Engineer: The target is a phage-related protein from Legionella, possibly a single domain of it, and the binder is a nanobody.

Target sequence: MYLRKILTAVFYRKPNGIEPVRAWLKLLSKSDKKIIGEDIREVEYHWPIGMPKVKYLDKKLWEVRSDVTENKTARIFFTTDKNNMILLHGLFKKSRKTPPKDLEIAHERKDNALKSGGG

Starting nanobody: EVQLVESGGGLVQPGGSLRLSCVGSGRSLSDYSLGWYRQAPGQEPEFLARIFRSGSTFYADSVKGRFTISRDLAKSTVYLQMDYLKPEDTAVYYCNAFRAGTGSVAWGQGTQVTVSS

Computed backbone of the complex, before any changes:
């Protein structure tokens, strides 16, 4: 029996060439990056999955949640396009609800990514 | 690498219950997410349930409410409790271990479950 990736994670790229999630990840400790990377890989192989690991938000927007070190929860927003898991925006959560500004950023990047062919 | 062996399959009447076990050896299961799949003759494998490293679970709609995945890391075992079994549940059941850090996948050899009167 064979298990293969359902999705491949890719970084959303702004018109100026910056990949916000990649840049955000570079700021994190080695331990936190490892935990987040492993959770992303779980989504790649086992999509579709839901709560508590992945939350559907709205209009092809999801977030993957990672309990990292120091009692922090990382949230990475993504969309899917064909076999791609497009990583849009990352933050550490300070409250149960996503701040409205971060949600706006994630939706804007999702719309841009899906208009330009997802990738 | 981890090696997996399923047990607990057999013949059961419709409406009955069965508990499958899957024992891992070679490595601790704590680094793995663990899942159950089944395959009936001539069909594609079907995902049933997964327990992630955190302990959280996810179920296919076809078995939600009837099947329960659990684990005992001290015994290196993952379980599938199957309740209110139907003839459609007849299949070979496989456990699966996925190590996200490496992408490593292990499968057991399977255990037959037959639901028939």
């Amino acid at each position: 029996m064979y298990l293969r990736k359902i999705l491949t994670a890719v970084f959303y790229r702004k018109p100026n060439g910056i990949e916000p999630v990649r840049a955000w990840l570079k700021l994190l400790s080695k331990s936190d990056k490892k935990i987040i990377g492993e959770d992303i890989r779980e989504v790649e192989y086992h999509w579709p999955i839901g709560m508590p690991k992945v939350k559907y938000l709205d209009k092809k927007l999801w977030e993957v949640r990672s309990d990292v070190t120091e009692n922090k929860t990382a949230r990475i927003f993504f969309t899917t396009d064909k076999n791609n898991m497009i990583l849009l925006h990352g933050l550490f959560k300070k409250s149960r609800k996503t701040p409205p500004k971060d949600l706006e950023i994630a939706h804007e990047r999702k719309d841009n990514a899906l208009k330009s062919g997802g990738g | 690498e981890v090696q997996l062996v399923e047990s607990g399959g057999g013949l059961v009447q419709p409406g009955g219950s069965l508990r499958l076990s899957c024992v891992g050896s070679g490595r601790s299961l704590s680094d793995y997410s663990l899942g159950w799949y089944r395959q009936a003759p001539g069909q594609e494998p079907e995902f049933l349930a997964r327990i992630f490293r955190s302990g959280s679970t996810f179920y296919a709609d076809s078995v939600k409410g009837r099947f329960t995945i659990s684990r005992d890391l001290a015994k290196s075992t993952v379980y599938l409790q199957m309740d209110y079994l139907k003839p459609e549940d007849t299949a070979v059941y496989y456990c699966n271990a996925f190590r996200a850090g490496t992408g490593s996948v292990a499968w057991g050899q399977g255990t037959q479950v037959t639901v028939s009167s």

Where does the nanobody sit?

Analyst: On a site formed by the target's helical residues K34, E38, R41, E42, Y45 and H46, strand residue D67, and loop stretches M1 to L3 and I49 to K53. Numbering is sequential along each chain, with no antibody scheme. All structures and binding changes here come from computation rather than lab measurement.

Engineer: Call the best design so far the parent. If a variant differs from it only by F to Y at position 52, R to K at 53 and F to M at 98, does binding stay the same?

Analyst: No, it is predicted to fall sharply. In the parent's CDR2, F52 rests against target E42 and I49, and R53 forms a salt bridge with target E38. In CDR3, F98 nestles among target L3, R41, E42, Y45 and H46. The variant has no reliable placement, and the three effects can't be separated.

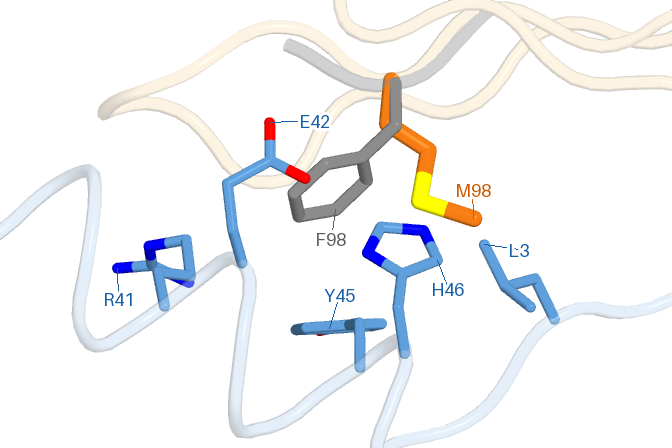
F to M at position 98, overlaid on the parent's pose, with the old side chain gray, the new one orange and target L3, R41, E42, Y45 and H46 blue. In every panel, a dashed line is a polar contact in that particular model; the text goes by what most predictions agree on, which may be fewer bonds.

Engineer: Quick check on S to V at position 56, T to S at 57 and G to N at 101: gain, loss or wash?

Analyst: A predicted gain, so this becomes the parent. V56 lies against target P52 as serine does, and its nonpolar side chain may suit the proline ring better. Position 57 still grazes target M51 and P52, while N101 brushes target R41 as well as E38. Binder F52 also picks up target K53. No one mutation can take the credit.

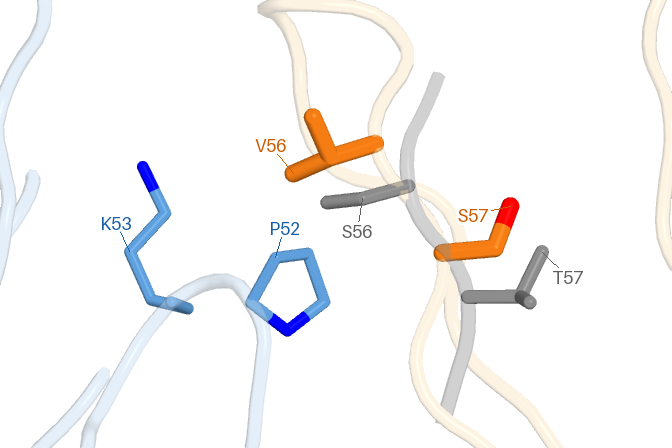
S to V at position 56 and T to S at 57, with target P52 and K53.

Engineer: Is N to F at position 96 worth synthesizing for tighter binding?

Analyst: No, it is expected to bind far worse. N96 in CDR3 only skims target L3, and with phenylalanine there is no convincing bound structure. There may be too little room for a ring.

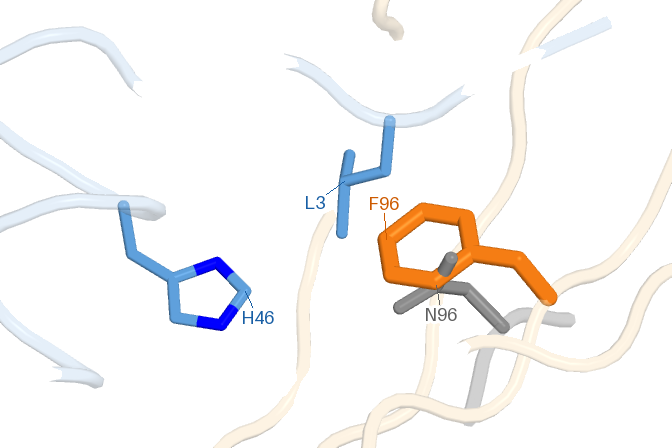
N to F at position 96, with target L3 and H46.

Engineer: What does F to I at position 98 do to affinity?

Analyst: It lowers predicted affinity greatly, leaving the binder's placement uncertain. Isoleucine is still hydrophobic, but its short, branched shape probably can't replace a flat ring lying between target L3 and the helix carrying Y45 and H46.

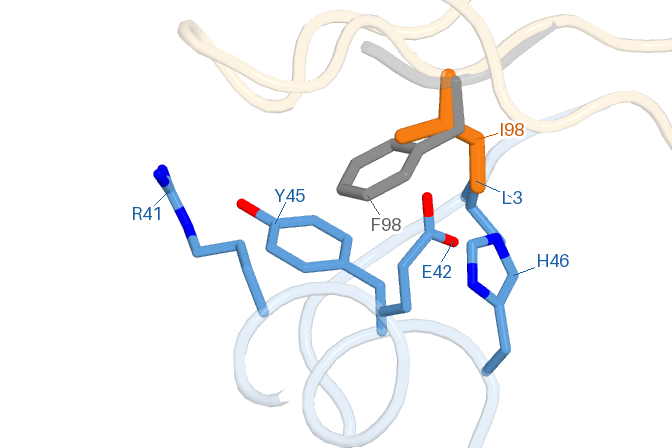
F to I at position 98, overlaid on the parent's pose beside target L3, Y45 and H46.

Engineer: Would S to N at position 33, R to L at 53 and F to Y at 98 tighten or loosen the grip?

Analyst: Loosen it a great deal, by prediction. The parent's S33 in CDR1 hydrogen-bonds to target E42, and leucine can't reproduce the salt bridge from binder R53 to target E38. Tyrosine also adds a hydroxyl to the closely packed ring at 98. Any of these could matter, as the new contacts are unclear.

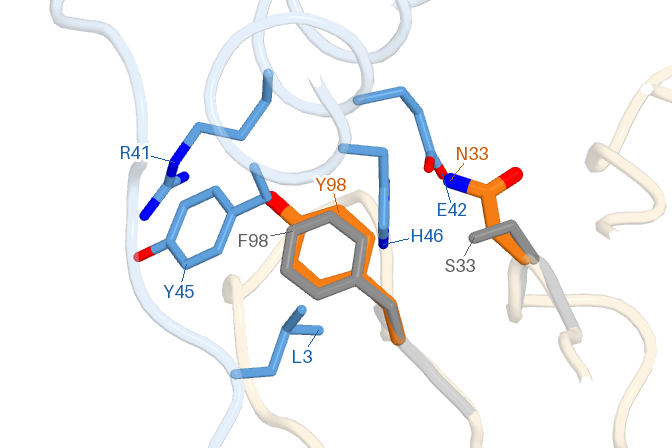
F to Y at position 98 and S to N at 33, overlaid on the parent's pose beside target L3, E42, Y45 and H46.

Engineer: Is F to M at position 52 with F to Y at 58 harmful or helpful?

Analyst: Very harmful, as modelled. The parent's F52 meets target E42, I49 and K53, and its F58 lies on target I49 and G50. The variant finds no dependable fit. Losing one ring or making the other more polar could disturb packing on this loop.

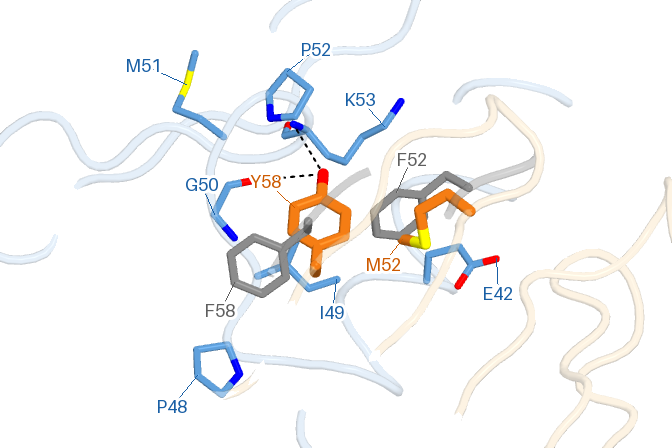
F to Y at position 58 and F to M at 52, with target E42 and P48 through K53.

Engineer: If the only differences are F to I at position 58 and R to D at 99, is binding unchanged?

Analyst: No, predicted binding increases, and both mutations carry forward. I58 keeps target I49 but gives up G50, and neither residue at 99 makes a lasting target contact. Elsewhere, binder N101 now packs against and hydrogen-bonds to target E38, while binder F52 loses I49. CDR3 may settle differently, but which mutation helps is unresolved.

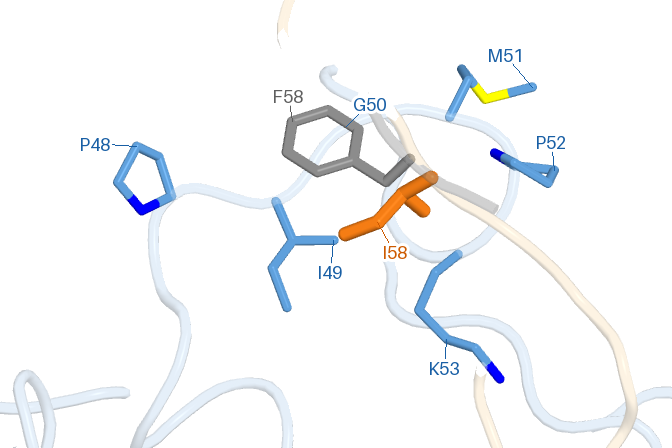
F to I at position 58, with target P48 through K53.

Engineer: R to N at position 50, S to N at 57 and T to I at 102: gain, loss or wash?

Analyst: A large predicted loss, with no trustworthy docking. The parent's R50 leans on target H46 and hydrogen-bonds to it, whereas S57 and T102 only brush target P52 and R41, respectively. Asparagine may be too short to reach H46, though this variant doesn't isolate that.

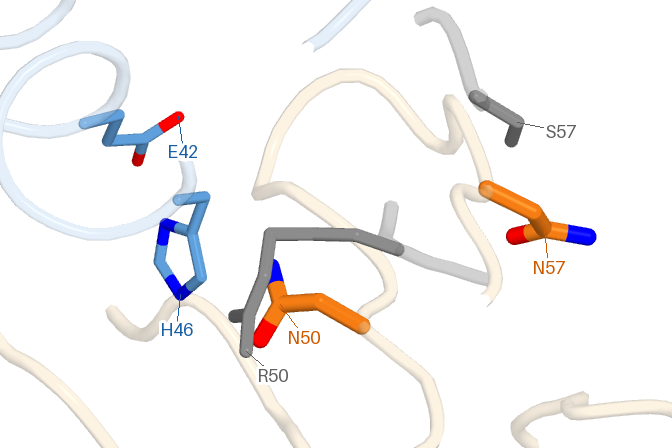
R to N at position 50 and S to N at 57, with target E42 and H46.

Engineer: Is F to Y at position 98 alone worth making for tighter binding?

Analyst: No, computed binding is far weaker, and the complex becomes uncertain. The only addition is a hydroxyl, which suggests that the target pocket around F98 lacks either the room or a polar partner for it.

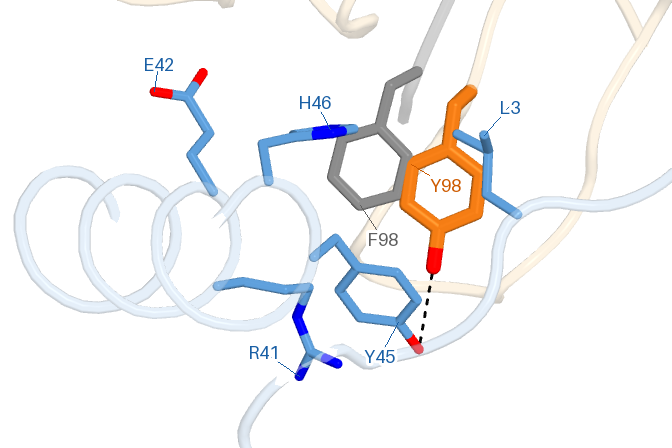
F to Y at position 98, with target L3, R41, E42, Y45 and H46.

Engineer: How does F to L at position 52 affect affinity?

Analyst: It lowers it steeply in the prediction. Yet L52 still meets target E42 and K53, binder R50 gains a salt bridge to target E42, and binder W107 gains contact with target L3. The contacts don't explain the drop.

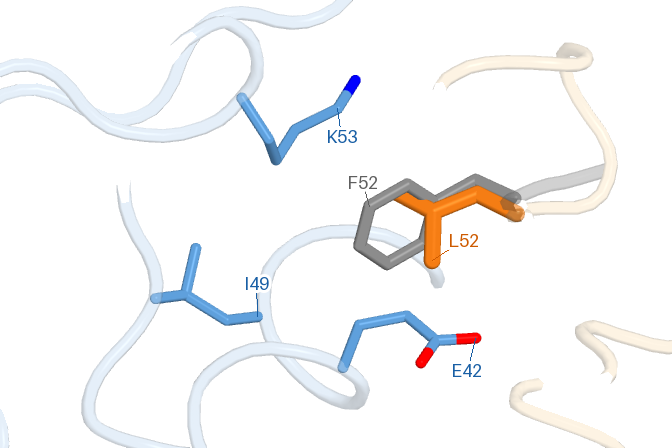
F to L at position 52, with target E42, I49 and K53.

Engineer: Would S to D at position 33 tighten or loosen the hold?

Analyst: It is predicted to loosen it severely. Serine hydrogen-bonds to target E42, and aspartate would put a negative charge beside that glutamate. Repulsion is a plausible cause, although the variant's placement is too uncertain to show it.

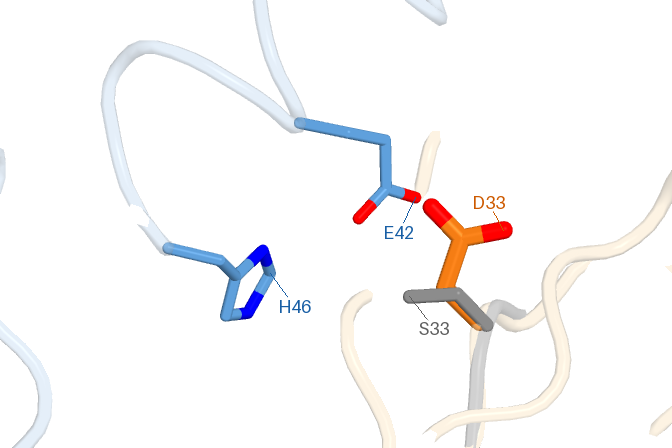
S to D at position 33, overlaid on the parent's pose beside target E42 and H46.

Engineer: Are S to D at position 54, V to N at 56 and N to Y at 96 harmful or helpful together?

Analyst: Strongly harmful in the prediction, with no settled binding mode. In the parent, S54 grazes target K53, V56 sits on P52 and N96 skims L3. A ring at 96 may again be too bulky, but the two CDR2 mutations could contribute.

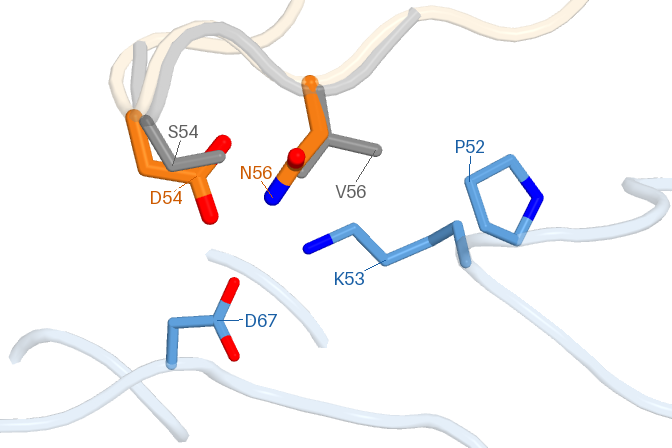
V to N at position 56 and S to D at 54, overlaid on the parent's pose beside target P52, K53 and D67.

Engineer: With just I to M at position 58 and F to N at 98, does binding hold steady?

Analyst: No, modelled binding drops heavily, and the new contacts can't be trusted. Small, polar asparagine probably can't fill the space that F98 occupies against the target helix. The effect of replacing I58, which touches target I49, can't be read separately.

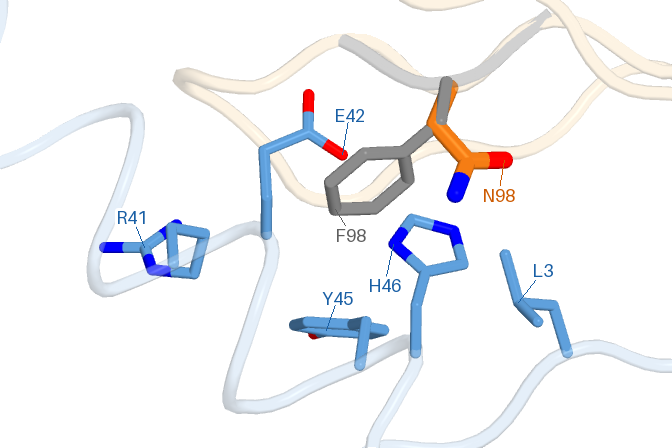
F to N at position 98, overlaid on the parent's pose beside target L3, R41, E42, Y45 and H46.

Engineer: Gain, loss or wash for R to A at position 50, F to I at 52 and A to H at 100?

Analyst: A big computed loss, without a reliable complex. The mutations remove the arginine that holds target H46 and the ring against target E42 and K53. The parent's A100 also tucks against target E38, R41 and E42, with a backbone hydrogen bond to R41, so histidine might crowd that spot. The blame may be shared.

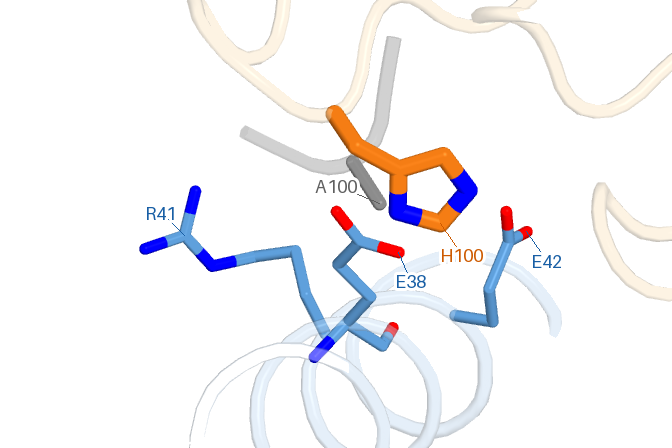
A to H at position 100, overlaid on the parent's pose beside target E38, R41 and E42.

Engineer: If I want tighter binding, is T to G at position 102 worth synthesizing?

Analyst: No, it is predicted to bind worse. Threonine lightly touches target R41, while glycine makes no consistent contact. Glycine may also leave CDR3 too flexible.

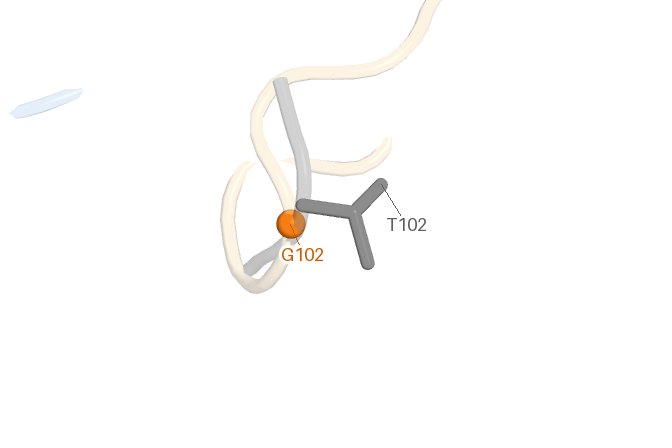
T to G at position 102, with no target residue near enough to draw.

Engineer: What happens to affinity with G to S at position 103?

Analyst: Predicted affinity rises, and the mutation is kept. Glycine only grazes target R41 and Y45, whereas serine hydrogen-bonds to R41 and rests against Y45. A small polar side chain seems to bridge the gap to the helix without crowding it.

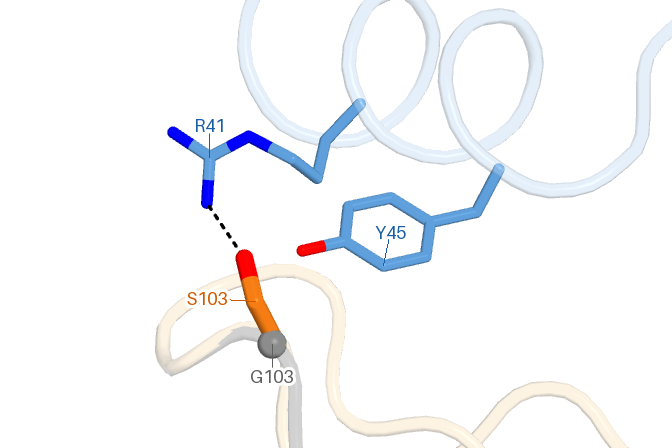
G to S at position 103, with target R41 and Y45.

Engineer: Which design is best overall?

Analyst: That variant, which is predicted to bind far better than the start. It carries V56, S57, I58, D99, N101 and S103.

Final nanobody: EVQLVESGGGLVQPGGSLRLSCVGSGRSLSDYSLGWYRQAPGQEPEFLARIFRSGVSIYADSVKGRFTISRDLAKSTVYLQMDYLKPEDTAVYYCNAFDANTSSVAWGQGTQVTVSS

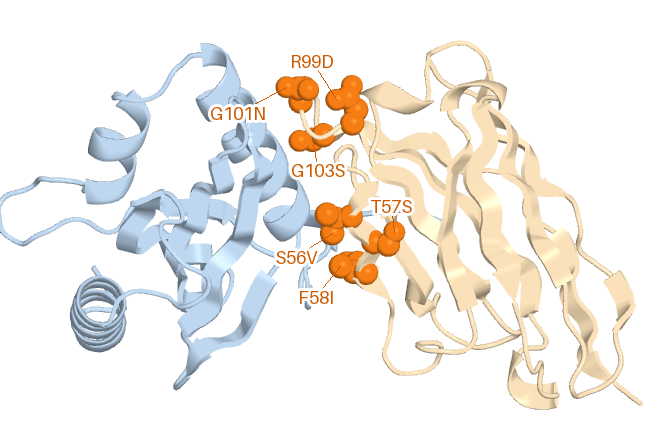
The final complex, with the target pale blue, the binder pale orange and side chains that differ from the start as orange spheres.

Engineer: So what does this target want from a binder?

Analyst: The predictions favor phenylalanine at binder position 98, between target L3 and the helix, and at 52, against target E42 and K53. Around these, they favor polar partners for the helix: S33 for target E42, S103 for R41, and R53 and N101 for E38. The best design also has R50 against target H46, a small A100 against the helix, and nonpolar V56 and I58 on target P52 and I49. Apart from 33, 52, 98 and 103, the evidence for these positions comes from combined mutations. Binder P45, Y94, V105 and W107 hold the target's N-terminus, but no variant tests them.

The predictions argue against isoleucine or tyrosine at 98, leucine at 52, a negative charge at 33, a bulky ring at 96 and glycine at 102. They favor keeping the aromatic core and refining the contacts around its edge.